Biochemist: The target is [ribosomal protein bS18]-alanine N-acetyltransferase from Proteinivorax.

Target sequence: MGQYTITPMEDRHISAVVDIEKAVFPNPWSRDAFEKEINENHLANYFVVLHNQKPIGFIGGWFILDECHITNVAVLPSYRRKGLAKKMIAALLELCRAKGVSSVTLEVRASNKGAQKLYKGAGFEVMGVRKAYYTDNNEDALLMWLTEL

Starting minibinder: MLLVRATIRVIDSPDAEPEEIPVTFVADPDDPEDVDAMYDELEAIIPPGAVVEVVSVTAEAADEDDPESAEYLIALFRRFIFRNYGPGRRYQ

A model of the two together, with the target as the first chain:
């Protein structure tokens, strides 16, 4: 079976990751920005999910002292609702455990009930609010934490 | 107190030419008011809805300091940019 695999993001994946960005965002990050993130940001740990060896989603987090700060979880729209985001979160959490990380945190839009449910299912809990955190519409962010790894 | 020096590349709209902007902050990463002030200054510089990429960022102390504190402040800077102006902001 093994139709989907999750592996650390490498330079060879970046072209496909940029394609994911272009499919999802009107102003995607440049290839150079992703190259710097995975090669020069030593705190960053990114994974891709592959379908037949092609990246169709990614997750990233920054390991800061004993914490992991999830930066993004993205899956191409045509590959959603297959549990892939949940699998990517699980892979990142396995790395957190292996590295002795004691807690994981993220911000999520107050209106994004789907992502909130996904993170709650992985054991995250809402522990705070950053008011007007998202500058596009002044939406609050929920601060979610996972403290039992 | 740490001195943060960064260069950000700002794309104001889909067809706009990118602009590289040098920015400098002084902040104590353990002081939430200092960190919030850094965020406020970034919001004042960056147009709402713009896409931003971090070209470079460093943090240094005026005297001997903890390298972990510098890494933490850099991470706070990068996370703020990523969350508000980066590739994930529209879905998270």
């Amino acid at each position: 079976m093994g139709q989907y695999t999750i592996t650390p993001m490498e330079d060879r994946h970046i072209s496909a990751v940029v394609d994911i960005e272009k499919a999802v965002f009107p102003n995607p990050w440049s290839r150079d920005a992703f190259e710097k993130e995975i090669n020069e940001n030593h705190l960053a740990n990114y994974f891709v999910v592959l379908h037949n060896q092609k990246p169709i989603g990614f997750i990233g987090g920054w390991f800061i002292l004993d914490e992991c700060h999830i930066t993004n979880v993205a899956v191409l729209p045509s590959y959603r609702r297959k549990g892939l985001a949940k699998k990517m979160i699980a892979a990142l959490l396995e790395l957190c455990r292996a590295k002795g990380v004691s807690s994981v945190t993220l911000e999520v839009r107050a209106s994004n009930k789907g992502a909130q449910k996904l993170y709650k299912g992985a054991g995250f809990e809402v522990m705070g609010v950053r008011k007007a955190y998202y500058t596009d519409n002044n939406e609050d962010a929920l601060l979610m934490w996972l403290t039992e790894l | 107190m740490l001195l943060v020096r960064a260069t950000i590349r700002v794309i104001d709209s889909p067809d706009a030419e990118p602009e590289e902007i040098p920015v400098t902050f002084v902040a104590d990463p353990d002081d939430p008011e200092d960190v919030d002030a850094m965020y406020d200054e970034l919001e004042a510089i960056i147009p709402p809805g713009a896409v931003v990429e971090v070209v470079s960022v460093t943090a240094e102390a005026a005297d001997e300091d903890d390298p972990e504190s510098a890494e933490y402040l850099i991470a706070l800077f990068r996370r703020f940019i990523f969350r508000n102006y980066g590739p994930g902001r529209r879905y998270q």

Structural biologist: All structures and binding outcomes here are computational predictions, not measurements.

Biochemist: What does the binder edit E71S do?

Structural biologist: The predicted effect is negative, and no reliable pose emerges. Glu71, in the binder's second helix, has no stable target contact, so the contacts leave this unexplained.

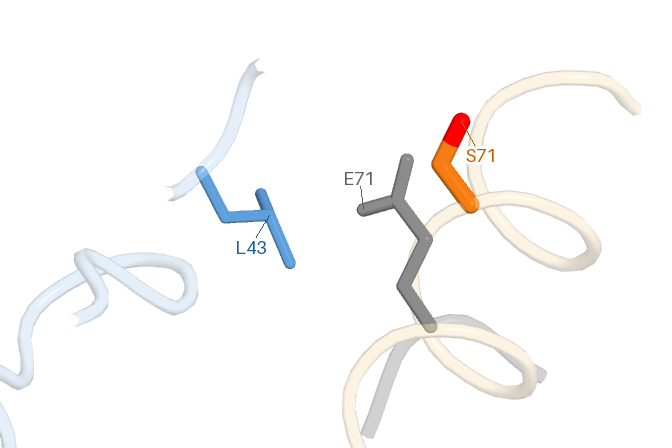
E71S near target Leu43, with the old side chain gray, the new one orange and target residues blue. The close-ups each come from a single predicted structure, whose polar contacts are dashed; the discussion ignores those that don't recur across predictions.

Biochemist: And N84P+R90K?

Structural biologist: It is a poorer predicted binder, with no dependable pose. Binder Asn84 only grazes target Tyr133 to Thr135, and Arg90 has no steady partner. Proline may disturb the second helix, but neither edit is isolated.

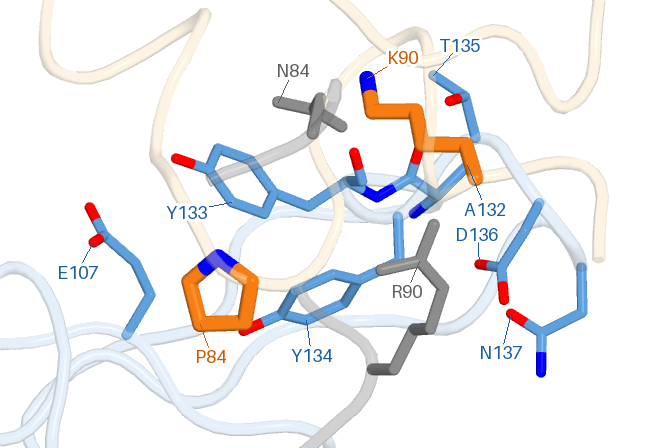
N84P+R90K overlaid on the earlier pose, near target Tyr133 to Asp136.

Biochemist: What about N84Q?

Structural biologist: It outperforms by far in silico and becomes the current lead. Gln84 packs against target Tyr133 and hydrogen-bonds to its backbone, probably thanks to its longer reach. The pose shifts, and binder Tyr72 gains contact with target Glu67.

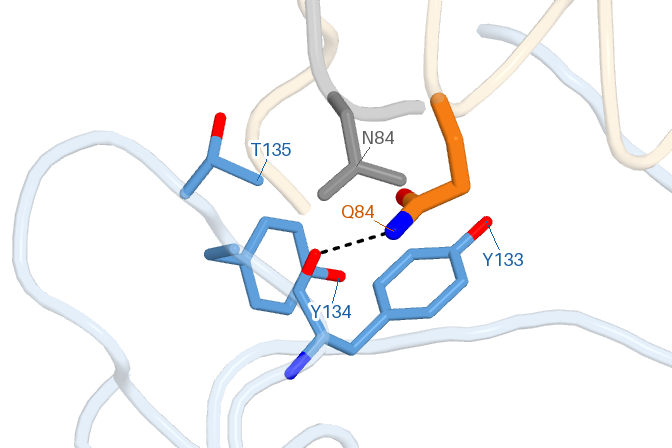
N84Q beside target Tyr133, Tyr134 and Thr135.

Biochemist: How does E71S+F82Y+Q84M+Q92H fare?

Structural biologist: It is a much poorer predicted binder and cannot be placed confidently. Methionine lacks Gln84's hydrogen-bonding amide, and tyrosine adds a hydroxyl where Phe82 meets target Trp29 and Trp62. Any of the edits could contribute.

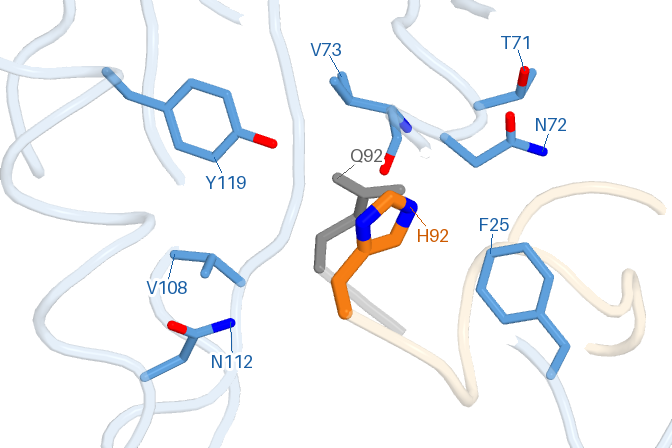
Q92H near target Phe25, Asn72 and Tyr119.

Biochemist: What happens with R79L+R83K?

Structural biologist: The predicted effect is positive, making this the current lead. Both arginines formed salt bridges with target Glu107. Lys83 keeps one and hydrogen-bonds to the target's Ile70 backbone, while Leu79 retains the packing against target Trp62 and His69. A single positive charge may suit this pocket better.

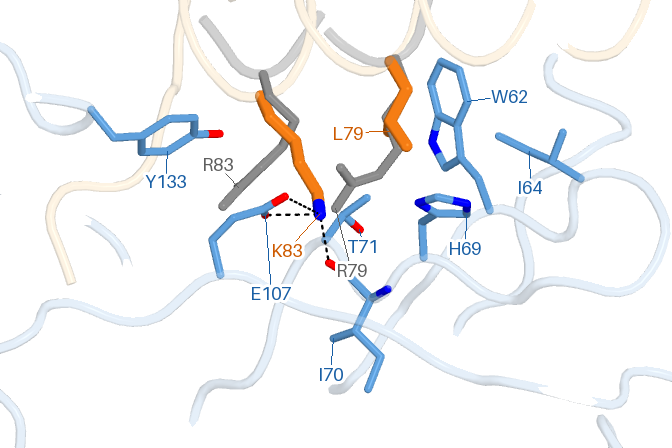
R79L+R83K among target Trp62, His69, Ile70 and Glu107.

Biochemist: And S69A+R90N+Y91R+Q92N?

Structural biologist: It is a better predicted binder and is carried forward. In the binder's tail, Arg91 takes over the salt bridge to target Glu21 and the packing on Phe25 from Arg90. Asn90 hydrogen-bonds to target Arg109, Thr135 and Asp136, and Asn92 to Glu107, Arg109 and Asn112. Position 69 stays out of contact, so the tail is the likelier cause.

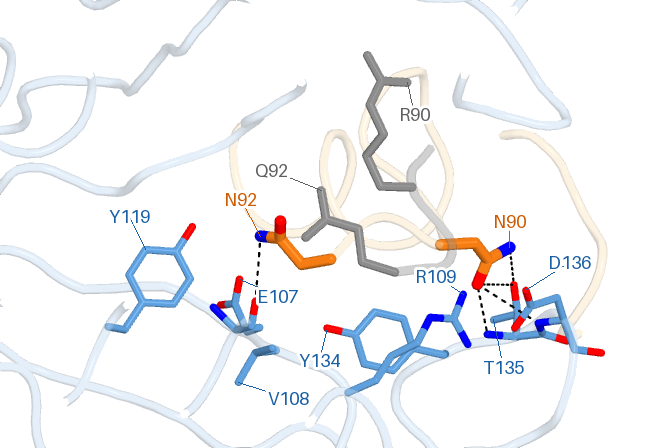
R90N+Q92N near target Glu107, Arg109, Thr135 and Asp136.

Biochemist: What does L79R+N90R+R91P+N92Q do?

Structural biologist: It underperforms the current lead in silico. Arg79 regains its bridge to target Glu107, and Arg90 reaches target Glu21. But both asparagines' hydrogen bonds disappear, and Pro91 merely rests against target Pro26, which may outweigh those gains.

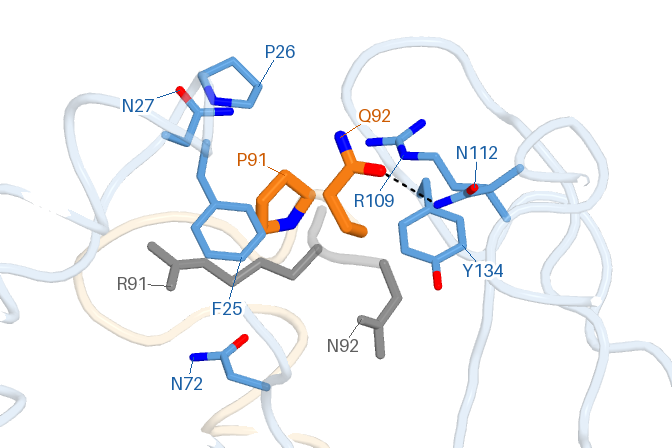
R91P+N92Q near target Phe25, Pro26 and Arg109.

Biochemist: And R91Y+N92Q?

Structural biologist: The predicted effect is negative. Neither new residue holds a steady contact, and binder Asn90 loses its bonds to target Arg109 and the Thr135 backbone. The tail seems to work as a unit.

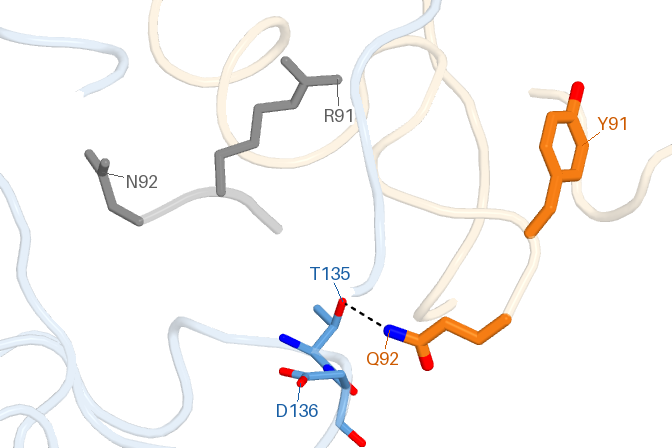
R91Y+N92Q near target Thr135 and Asp136, with the old binder overlaid on the new pose.

Biochemist: What about A75G?

Structural biologist: The predicted effect is neutral, so the current lead stays. Removing the methyl group loosens contact with target Ile64, but binder Leu79 now packs there, perhaps compensating.

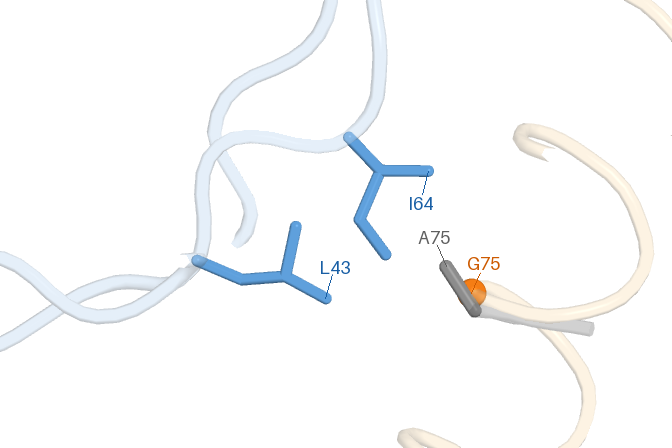
A75G beside target Leu43 and Ile64.

Biochemist: How does K83H+G88M+R89T+N90K do?

Structural biologist: It underperforms badly in silico. His83, shorter and mostly uncharged, loses the bridge to target Glu107, and Lys90 keeps none of Asn90's bonds. Met88 packs against target Trp29, but binder Pro87 lets go of it.

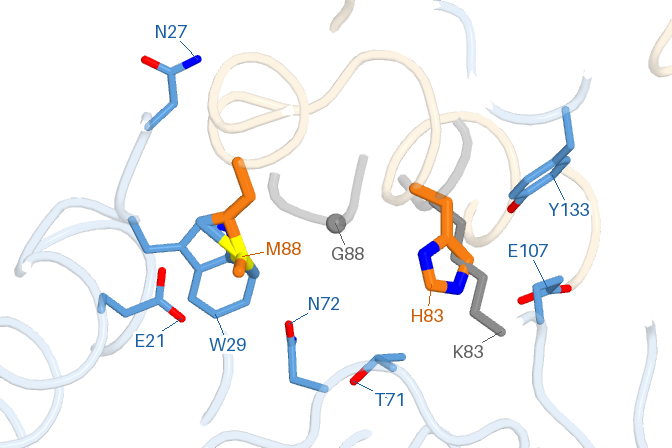
K83H+G88M near target Trp29, Thr71 and Glu107.

Biochemist: And D66E+E68A?

Structural biologist: Predicted binding is about unchanged, and the pair is not kept. Binder position 66 has no steady contact either way, and Ala68 only brushes target Leu65, suggesting that Glu68's packing there matters little.

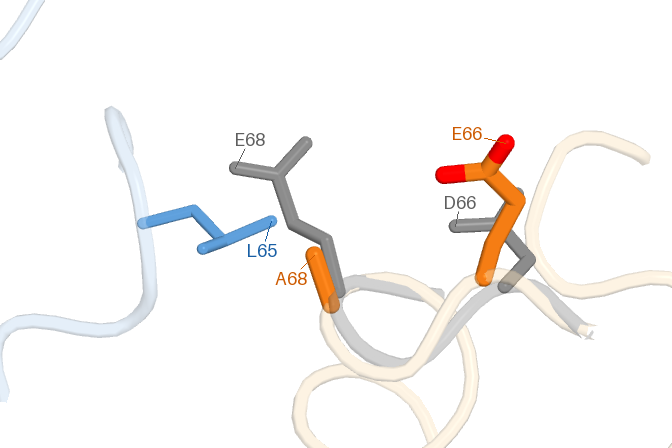
D66E+E68A near target Leu65.

Biochemist: What comes of A75W+F80Y+F82R+N90Y?

Structural biologist: It is a far poorer predicted binder. Trp75 and Tyr80 add packing, and Arg82 forms a salt bridge with target Glu37, so the contacts explain little. Possible costs are a charge among the target's tryptophans and the loss of Asn90's bond to target Arg109.

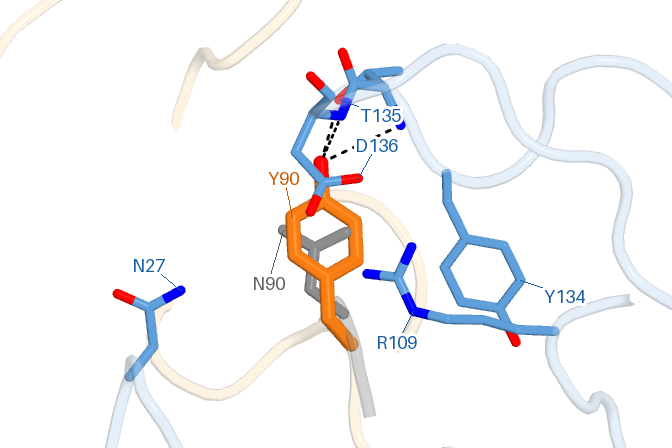
N90Y beside target Arg109, Tyr134, Thr135 and Asp136.

Biochemist: What about E71R+Y72R?

Structural biologist: The predicted effect is negative. Binder position 71 still has no steady partner. Tyr72 lay against target Ile64, Leu65 and Glu67, whereas Arg72 bridges to Glu67 but leaves Ile64, possibly a poor trade on this partly hydrophobic patch.

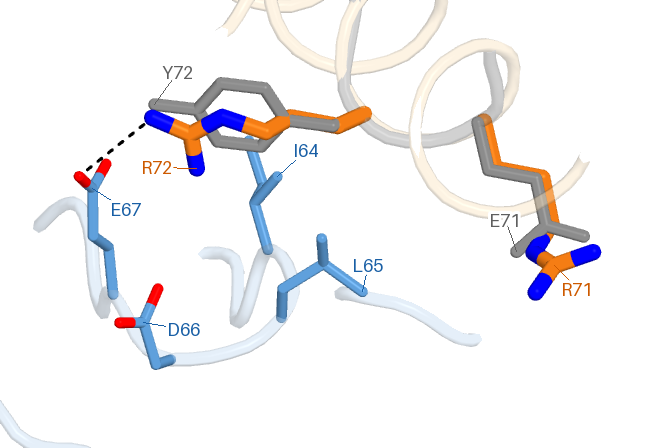
E71R+Y72R near target Ile64, Leu65 and Glu67.

Biochemist: And E43Y+L79S+K83F+N92P?

Structural biologist: It underperforms by a wide margin in silico. Phe83 cannot pair with target Glu107, little Ser79 loses target His69, and Pro92 gives up Asn92's hydrogen bonds. In the binder's first helix, Asp36, Asp40 and position 43 also lose their bridges to target Arg130.

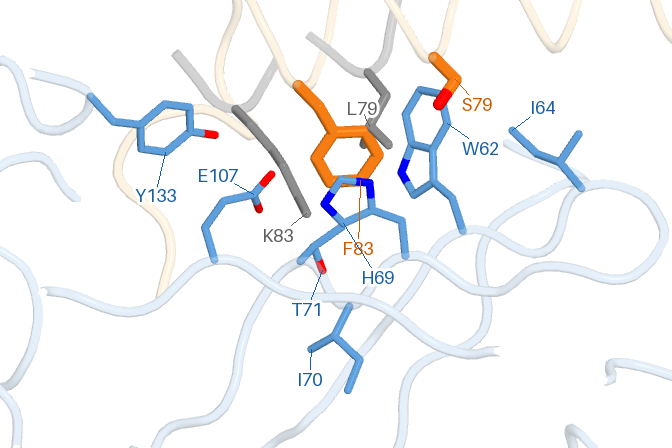
L79S+K83F among target Trp62, His69 and Glu107.

Biochemist: What does Q84I+N90D do?

Structural biologist: It is a poorer predicted binder. Ile84 still packs against target Tyr133, but its side chain cannot hydrogen-bond. Asp90 loses target Arg109 and brings a negative charge close to target Asp136, where repulsion is plausible.

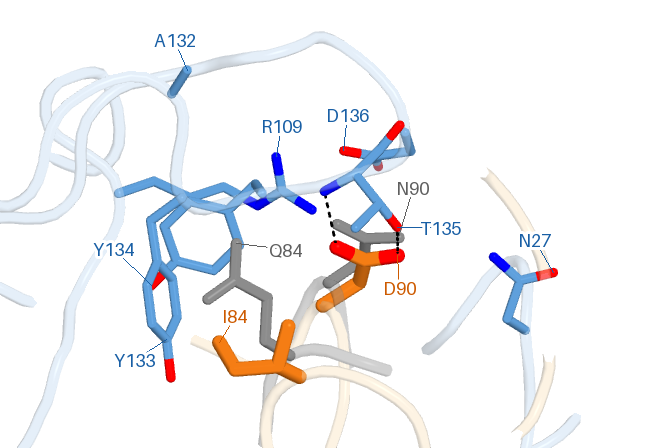
Q84I+N90D near target Tyr133, Thr135 and Asp136.

Biochemist: And E71R alone?

Structural biologist: It performs about the same in silico and is not adopted. Neither side chain engages the target steadily. This points to Y72R as the costly edit in the earlier pair.

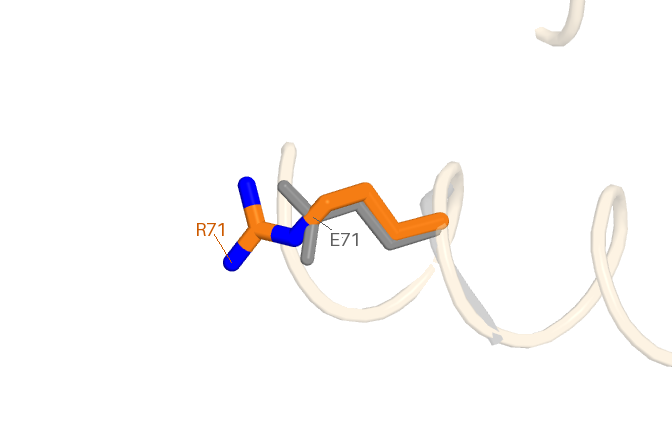
E71R, with no target residue close enough to be drawn.

Biochemist: How does D36P+Y39D+L79P+R89Q fare?

Structural biologist: The predicted effect is strongly negative, with no trustworthy pose. The edits remove Asp36 and Tyr39, partners of target Arg130, and Leu79, which lies against target Trp62. Proline in each helix may also disrupt the fold.

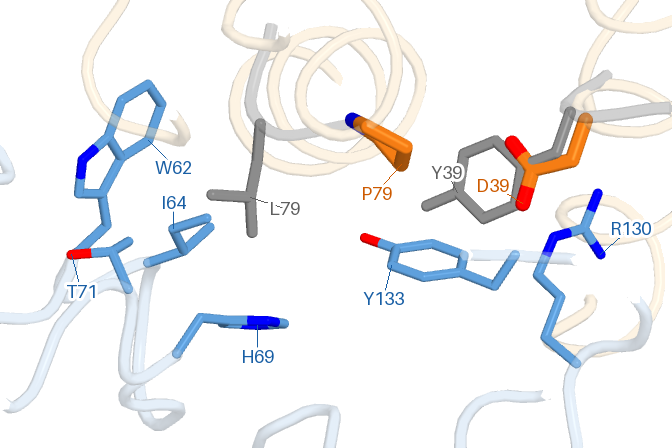
Y39D+L79P overlaid on the earlier pose, near target Trp62, His69 and Arg130.

Biochemist: What about R91T+N92E?

Structural biologist: It underperforms in silico. Thr91 is short and uncharged, and the bridge to target Glu21 goes. Glu92 bonds to target Asn112 and Tyr119 but loses Glu107 and Arg109, and binder Asn90 sheds bonds too.

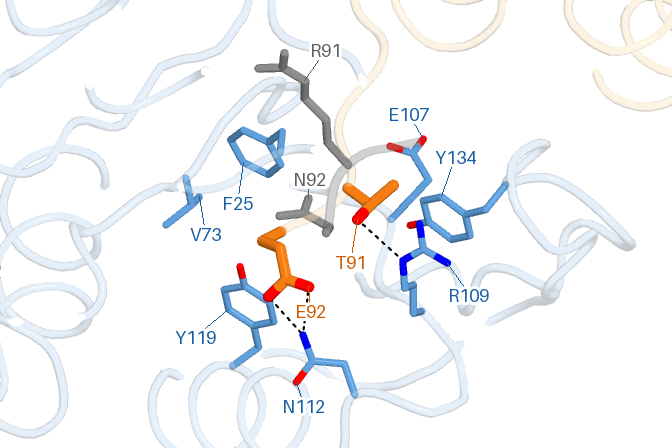
R91T+N92E near target Phe25, Arg109, Asn112 and Tyr119.

Biochemist: Which design comes out best overall?

Structural biologist: The one from the sixth step, carrying S69A+R79L+R83K+N84Q+R90N+Y91R+Q92N. It is a far better predicted binder than the start, with a confidently modelled interface.

Final sequence: MLLVRATIRVIDSPDAEPEEIPVTFVADPDDPEDVDAMYDELEAIIPPGAVVEVVSVTAEAADEDDPEAAEYLIALFRLFIFKQYGPGRNRN

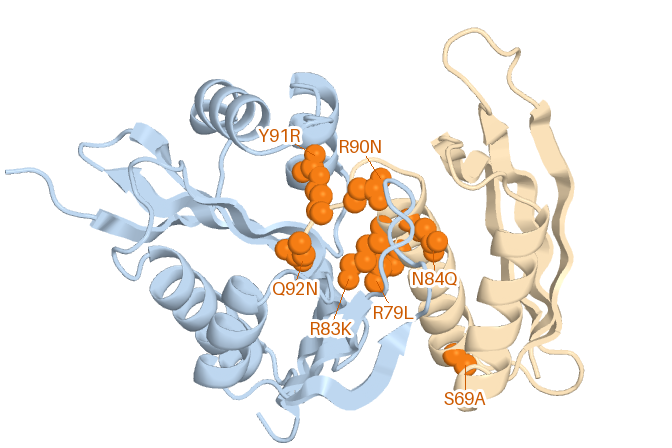
The final complex, with the target pale blue, the binder pale orange and side chains that differ from the start as orange spheres.

Biochemist: So what does this target want from a binder?

Structural biologist: The predictions favor a helix with aromatic or hydrophobic side chains at 72, 79 and 82, covering target Ile64, His69, Trp62 and Trp29. Lysine at 83 pairs with target Glu107, and glutamine at 84, the only gain traced to a single edit, reaches the target's Tyr133 backbone. In the tail, they favor small neutral amides at 90 and 92, bonding around target Arg109, with arginine at 91 for target Glu21. Acidic residues at 36, 40 and 43 meet target Arg130, though their value is never isolated.

The predictions argue against helical prolines, arginine at 72, ring side chains at 83 and acidic residues in the tail, with the caution that these all come from combined edits. They also warn against trading the tail's hydrogen bonds for extra bulk.